Computed interface mutants of a nanobody against UPF0102 protein KIG90_08890

Target, UPF0102 protein KIG90_08890 from Bacteroidales: MAQHNTLGAAGEQFAYEFLIREGFIVRERNWTMNHLEVDIIAERNGTFHFVEVKTRSQKNGYDPRRAINRQKQNNLINASRAYCRMCRRMDVNVQYDVILLYGSPDHFEMEYMPGYFRMPLRTYR
Starting nanobody, numbered sequentially along the chain: QVQLVESGGGSVQAGGSLRLSCAASGKTDDVYQYGWFRQAPGKEREGVAALWPVLGSAYYADSVKGRFTVSLDNAKNTVYLQMNSLKPEDTALYYCAAAYVISIDPFRPSAYDYWGQGTQVTVSA

Computed backbone of the complex, before any changes:
């Protein structure tokens, strides 16, 4: 039987439960399409949140403002466009969030940055 | 970096009201969590209220629920604490605080990166 006992899997479960507690509707977990991946896709107050969850055993001076590089940001943007097209929901607001978790499944500390970055106003081809 | 300046403190009779202001300046777009704390003589600093600007969520200590309301005026970058039905037990130095991440427990002082100088509230019987 496959097990979900990795630190990363425990962290994602914690983030899921936190988002539910805060009134989000979780639409997808571990969503994939081709090369695109999103840890959690959630909805709140007419906005779709594309959430990256990063879990570490210790913080060790990790700077949350550097949690996602440009390449991952572009991946999330592409994923949000693909997801909204697939669901025929091109009319919704989108937001890109980061949840950082530190510790272990029995005791996580959390740093959450909703709207960690924004999609550029203009699309470049 | 963010600078915070509190105002609106003063003396009031029990049952009265005061509104505290916290003017935020600097990189206020980086603030994900505001907090109000208080410290009475001989006591530890305790969390009173917290606000998450992006999500619009507000949280209150049990001792002030129903009496205090936290809010944010984005145009003025000012956080307010409306304090109604004041009691002598509310007498304290009140501090505004700001953080660049949301934390799971917004009432812990260690969750905050920036602090104001405080404003005194005195409630007489």
């Amino acid at each position: 039987m496959a097990q979900h006992n990795t630190l990363g899997a425990a962290g994602e479960q914690f983030a899921y439960e936190f988002l539910i507690r805060e009134g989000f509707i979780v639409r997808e977990r571990n969503w994939t399409m081709n090369h695109l991946e999103v840890d959690i896709i959630a909805e709140r107050n007419g906005t779709f949140h594309f959430v990256e969850v990063k879990t570490r055993s210790q913080k060790n001076g990790y700077d949350p403002r550097r949690a996602i590089n440009r390449q991952k940001q572009n991946n999330l943007i592409n994923a949000s466009r693909a997801y909204c097209r697939m669901c025929r929901r091109m009319d919704v607001n989108v937001q890109y969030d980061v949840i950082l978790l530190y510790g272990s499944p029995d005791h996580f500390e959390m740093e959450y940055m909703p709207g960690y970055f924004r999609m550029p106003l203009r699309t470049y081809r | 970096q963010v600078q915070l300046v509190e105002s609106g403190g003063g003396s009031v009779q029990a049952g009265g009201s005061l509104r505290l202001s916290c003017a935020a300046s600097g990189k206020t777009d980086d603030v994900y969590q505001y907090g109000w704390f208080r410290q009475a003589p001989g006591k530890e600093r305790e969390g009173v209220a917290a606000l998450w600007p992006v999500l619009g969520s507000a949280y209150y200590a049990d001792s002030v629920k129903g009496r205090f309301t936290v809010s944010l005026d984005n145009a003025k970058n000012t956080v307010y604490l409306q304090m109604n039905s004041l009691k002598p037990e509310d007498t304290a130095l009140y501090y505004c605080a700001a953080a660049y991440v949301i934390s799971i427990d917004p009432f812990r002082p260690s969750a905050y990166d920036y602090w104001g100088q405080g404003t005194q509230v005195t409630v007489s019987a």

Nothing here is measured in a laboratory: a structure prediction model supplies the structures, and its own rating of each interface decides every effect reported.

Mutant 1. When L55R is applied to the starting nanobody, contact with the target is predicted to weaken greatly, and the parent sequence stands. Leu55, in CDR2, packs on target Phe24, Tyr112 and Pro114, while its backbone hydrogen-bonds to target Arg44. With Arg55 the model no longer settles on a reliable placement. A likely reason is charge: arginine brings a positive group to a greasy patch that also has the target's own Arg44 beside it.

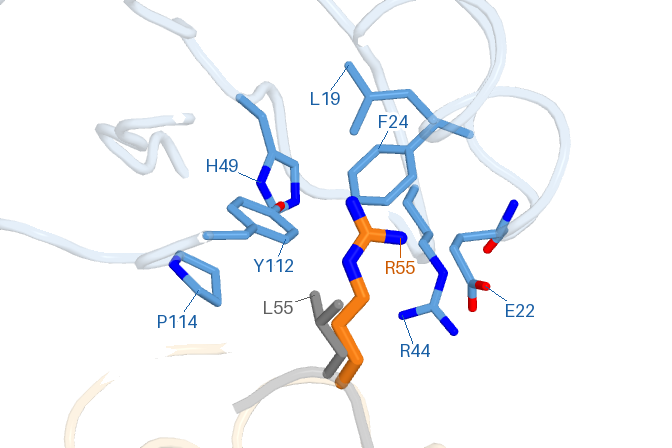
Close-up of L55R laid onto the earlier design's pose, near target Phe24, Arg44, Tyr112 and Pro114; the old side chain is gray, the new one orange and the target's residues blue. Here and below, any dashes link polar atoms that lie close in one sampled model; the discussion ignores those that don't recur across predictions.

Mutant 2. Binding to the target is examined for S57T, and the predicted result is a large loss relative to the parent sequence, which is kept. Ser57, also in CDR2, makes only light contact with target Glu22 and Arg44. Threonine retains the hydroxyl and adds a methyl group, yet the binding pose becomes uncertain. The inference is that this small site has little room for extra bulk.

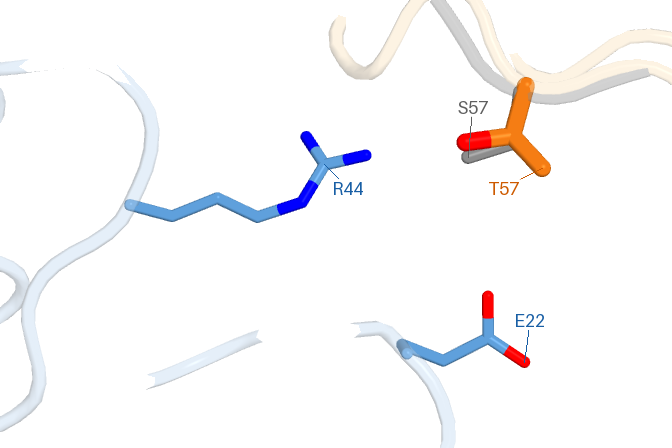
Close-up of S57T laid onto the earlier design's pose, with target Glu22 and Arg44.

Mutant 3. The I102Y mutant is predicted to bind the target far less avidly than the parent sequence, which is unchanged. In CDR3, Ile102 packs on target Tyr112 and Pro114 and pairs backbone to backbone with Tyr112. Once tyrosine replaces it, none of these contacts can be read with confidence. Tyrosine is larger and carries a polar hydroxyl, so it probably suits this greasy contact less well than compact isoleucine.

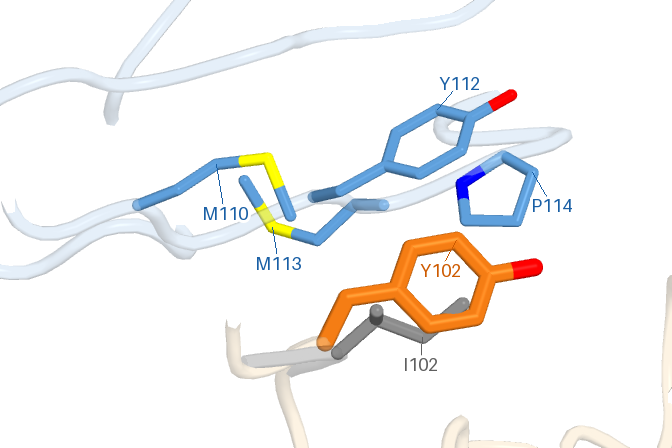
Close-up of I102Y laid onto the earlier design's pose, with target Met110, Tyr112, Met113 and Pro114.

Mutant 4. What Y32T and Y100T together produce, where the target is concerned, is much weaker predicted binding; neither mutation is carried forward. Tyr32 in CDR1 packs on target Met113 and Pro114, whereas Tyr100 in CDR3 only grazes Met113. Neither threonine has a dependable modelled position. Threonine lacks the aromatic ring that covers Met113 and Pro114, which may explain part of the loss, but the two mutations are not separated.

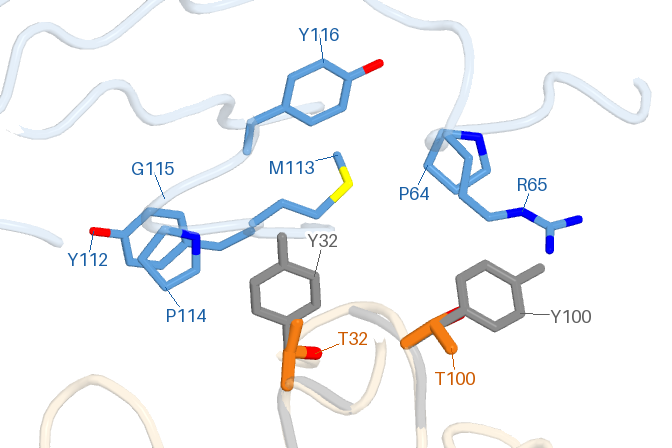
Close-up of Y32T and Y100T laid onto the earlier design's pose, with target Met113, Pro114 and neighboring residues.

Mutant 5. The predicted effect of combining S57H with I104V is strongly detrimental, and the parent sequence remains the starting one. Ser57 lies lightly against target Glu22 and Arg44; Ile104, in CDR3, packs on target Phe14, Phe18 and Met110. Neither replacement is placed with confidence. Histidine is bulkier than serine, in keeping with the tight fit suggested by S57T, but the share owed to I104V stays open.

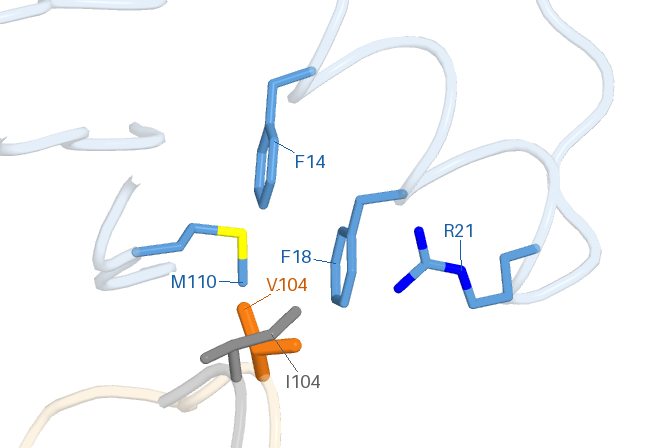
Close-up of I104V, with target Phe14, Phe18, Arg21 and Met110.

Mutant 6. Y59H and S103T on the nanobody: predicted binding is up versus the parent sequence, and both mutations are carried forward. Tyr59 in CDR2 hydrogen-bonds to target Glu22 and packs on it; His59 keeps the hydrogen bond but not the packing. In CDR3, residue 103 touches target Met110 lightly before and after. Leu55 also loses its packing on target Tyr112. These contacts do not explain the gain, nor do they show which mutation brings it.

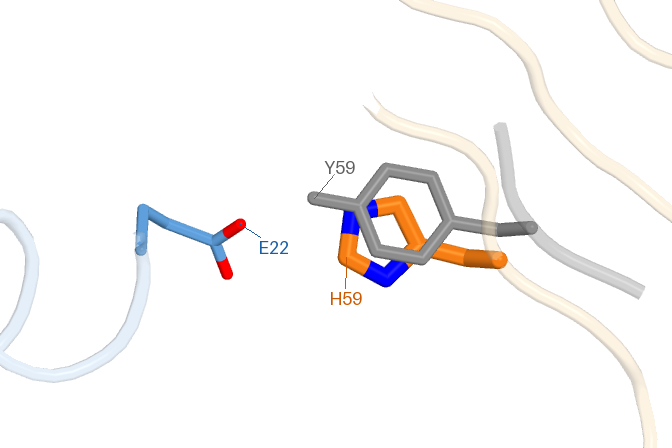
Close-up of Y59H, with target Glu22.

Mutant 7. When Y100K and I104V are applied to the new parent, contact with the target is predicted to strengthen greatly, and both mutations are kept. Lys100 touches target Met113 as lightly as Tyr100 does. Val104 still packs on target Phe14 and Met110 but gives up Phe18, as expected of a smaller side chain. Leu55 regains its packing on target Tyr112. The contacts account for little of so large a gain, and credit cannot be divided. I104V does, however, prove compatible with a strong prediction, despite its presence in the weak S57H combination.

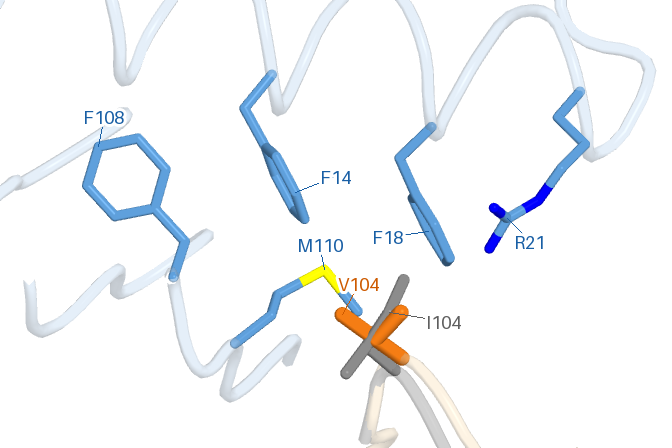
Close-up of I104V, with target Phe14, Phe18, Arg21, Phe108 and Met110.

Mutant 8. Binding to the target is examined for Y32N with K100G, and the predicted result is a large loss relative to the parent sequence, which stays in place. Asn32 packs on target Pro114 but no longer on Met113, where Tyr32 reaches both. Gly100 still grazes Met113, as Lys100 does. The smaller, polar asparagine probably covers this greasy surface less well, though K100G may contribute too.

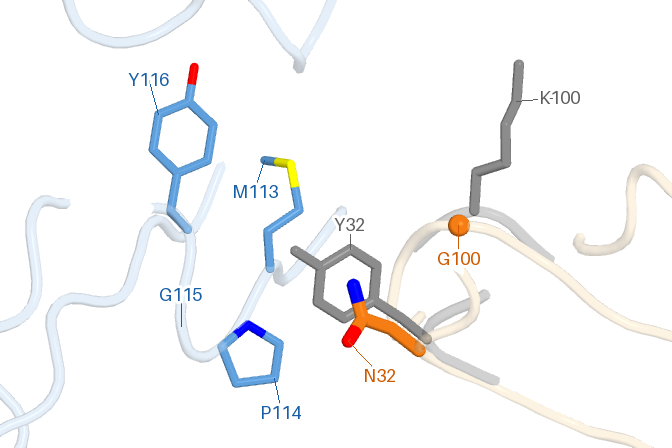
Close-up of Y32N and K100G, with target Met113, Pro114, Gly115 and Tyr116.

Mutant 9. The T103Y mutant is predicted to bind the target far less avidly than the parent sequence, so Thr103 is retained. Thr103 only brushes target Met110. Tyr103 instead hydrogen-bonds to target Glu111 and packs on it. The added contacts therefore do not translate into better predicted binding; a plausible cost is the bulk of the tyrosine ring.

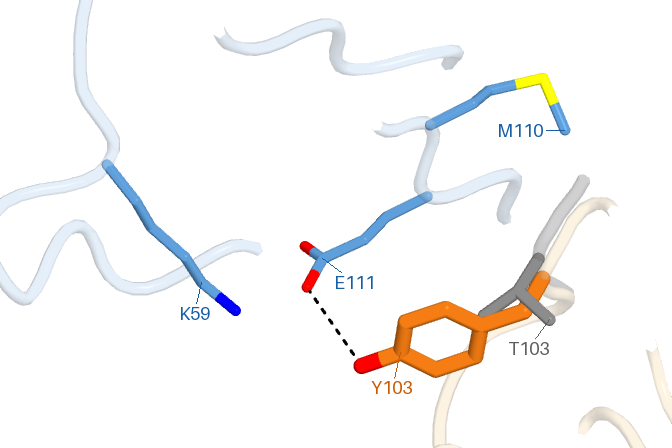
Close-up of T103Y, with target Lys59, Met110 and Glu111.

Mutant 10. What Y32L and H59Y produce, where the target is concerned, is much weaker predicted binding, and the parent sequence is unchanged. Tyr32 packs on target Met113 and Pro114, and His59 hydrogen-bonds to target Glu22. After the mutations, neither residue has a trustworthy position. Leucine is greasy but not aromatic, which may matter at position 32. H59Y restores the original tyrosine, and its own effect cannot be isolated here.

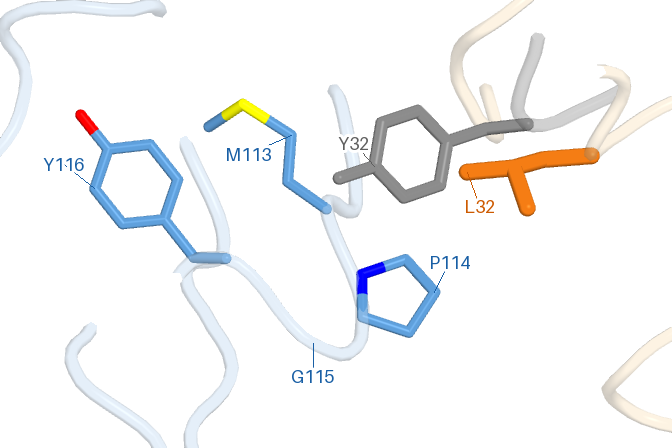
Close-up of Y32L, with target Met113, Pro114, Gly115 and Tyr116.

Mutant 11. The predicted effect of R108Q on binding is neutral, and the parent sequence is kept. Arg108, in CDR3, makes only slight contact with target Glu109, and Gln108 makes no steady contact at all. Glutamine removes a positive charge facing an acidic residue, but that contact is evidently too slight to weigh on the prediction.

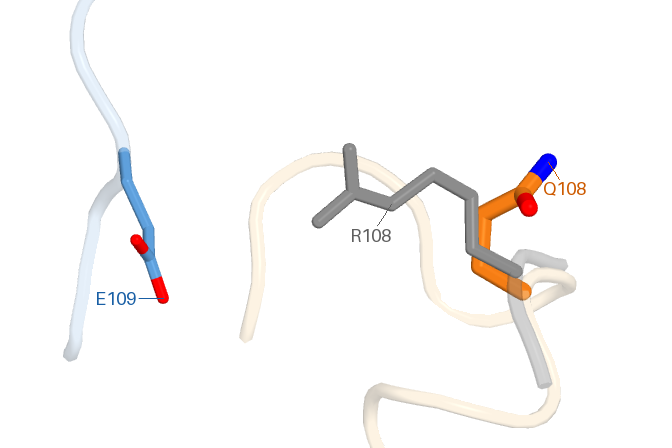
Close-up of R108Q, with target Glu109.

Mutant 12. V104W on the nanobody: predicted binding is up versus the parent sequence, and tryptophan is carried forward. Val104 packs on target Phe14 and Met110. Trp104 packs on both and also on Phe18, while its backbone gains a hydrogen bond to target Arg21. The broad aromatic side chain probably fills this greasy pocket more fully than valine does.

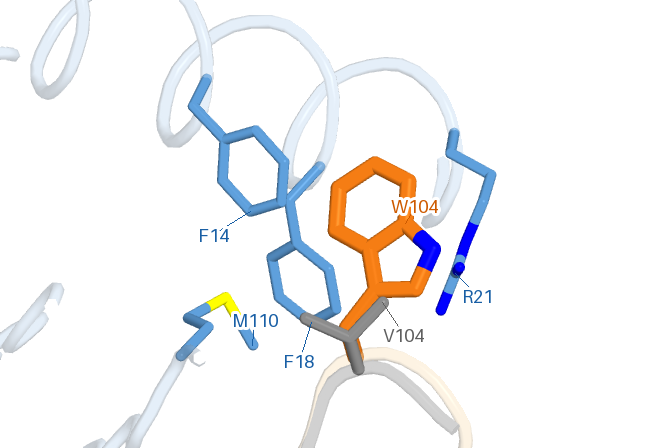
Close-up of V104W, with target Phe14, Phe18, Arg21 and Met110.

Mutant 13. When D30Q and T103Y are applied, contact with the target is predicted to weaken greatly, and neither mutation is adopted. Asp30, in CDR1, forms a salt bridge with target Arg65; uncharged glutamine cannot, and merely touches it. Thr103 lies lightly against target Phe18 and Met110, while Tyr103 packs on Glu111. T103Y is already unfavorable alone in an earlier parent, so the cost of losing the salt bridge remains unresolved.

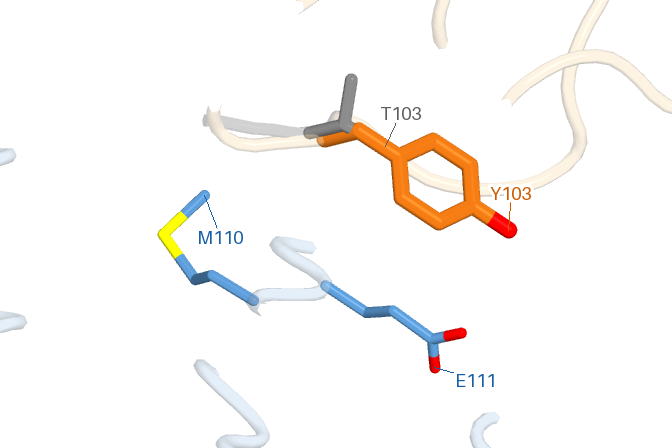
Close-up of T103Y, with target Met110 and Glu111.

Mutant 14. Binding to the target is examined for Y32I with W104D, and the predicted result is a large loss relative to the parent sequence, which stands. Tyr32 covers target Met113 and Pro114; Trp104 packs on Phe14, Phe18 and Met110, with its backbone bonded to Arg21. The model gives no reliable position for either new residue. Aspartate is small and charged, a poor match for a greasy pocket, but Y32I may share the blame.

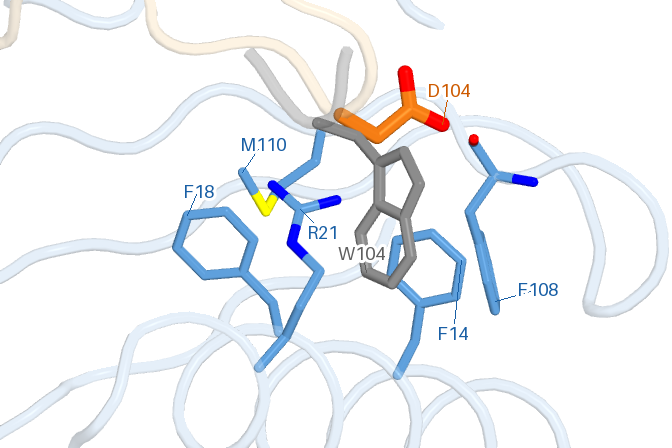
Close-up of W104D laid onto the earlier design's pose, with target Phe14, Phe18, Arg21, Phe108 and Met110.

Mutant 15. The mutant carrying Y32F and T103Q is predicted to bind the target far less avidly than the parent sequence, which is retained. Phe32 keeps the aromatic ring of Tyr32 and lacks only its hydroxyl; Gln103 is longer than Thr103, which rests lightly on target Phe18 and Met110. Both replacements lack a confident placement, so the contacts do not reveal which one matters.

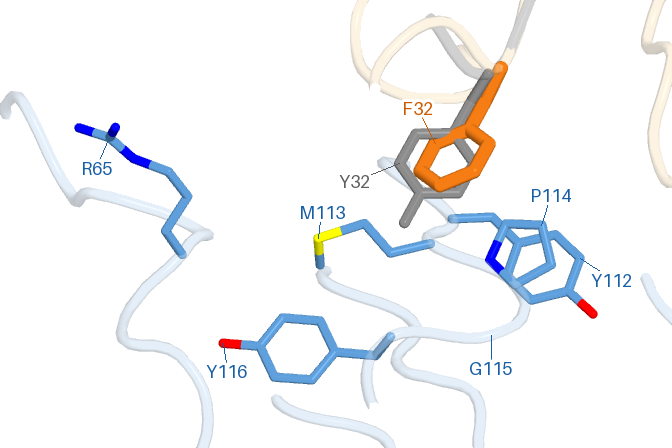
Close-up of Y32F, with target Arg65, Tyr112, Met113, Pro114, Gly115 and Tyr116.

Mutant 16. What K100L and T103I produce, where the target is concerned, is much weaker predicted binding, and neither is kept. Lys100 grazes target Met113, and Thr103 lightly touches Phe18 and Met110. Neither substitute is placed dependably. Both changes make the loop greasier, and leucine also removes a positive charge, but the individual effects cannot be told apart.

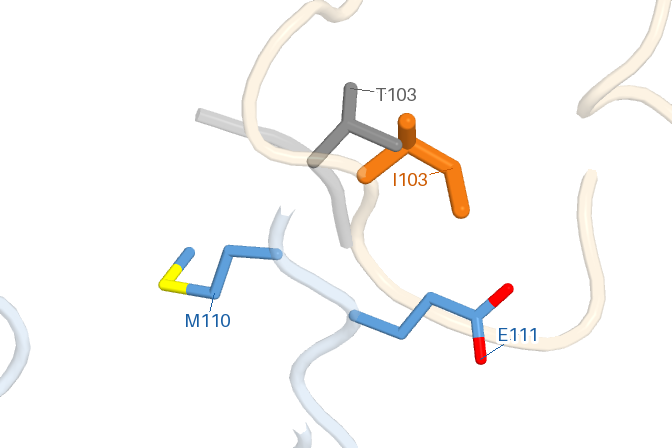
Close-up of T103I, with target Met110 and Glu111.

The best sequence overall is that of mutant 12, which combines Y59H, Y100K, S103T and I104W and is predicted to bind far better than the starting nanobody.

Final nanobody: QVQLVESGGGSVQAGGSLRLSCAASGKTDDVYQYGWFRQAPGKEREGVAALWPVLGSAHYADSVKGRFTVSLDNAKNTVYLQMNSLKPEDTALYYCAAAKVITWDPFRPSAYDYWGQGTQVTVSA

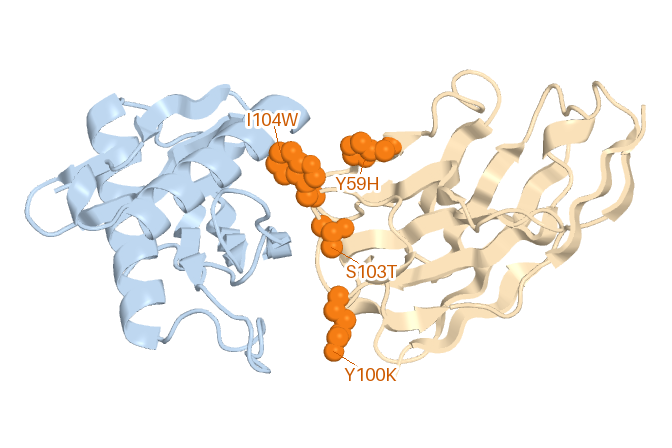
The whole final complex, with the target pale blue, the nanobody pale orange and the side chains that differ from the start shown as orange spheres.

The predictions favor a nanobody that lays greasy and aromatic side chains over this target and places a few polar ones at its edges. Position 104 carries the clearest lesson: tryptophan outperforms valine against target Phe14, Phe18 and Met110, and a small charged residue there is best avoided, although aspartate is seen only alongside Y32I. Position 55 favors leucine over arginine against Phe24, Tyr112 and Pro114, and position 102 favors isoleucine over tyrosine beside Tyr112 and Pro114.

Position 57 favors small serine, which hydrogen-bonds to target Arg44 in the final model; threonine alone is already unfavorable. Position 103 favors threonine over tyrosine, even when tyrosine gains contacts; glutamine and isoleucine are seen only in unfavorable pairs. Tyr32, packed on Met113 and Pro114, is worth keeping, since every combination that replaces it is predicted to be much weaker, though no mutant tests it alone.

Other advice is more tentative. His59 hydrogen-bonds to Glu22 and Lys100 sits near Met113, but both arrive with partner mutations. Asp30 offers a charge match for Arg65, and its loss is seen only together with T103Y. Arg108 appears free to change, at least to glutamine.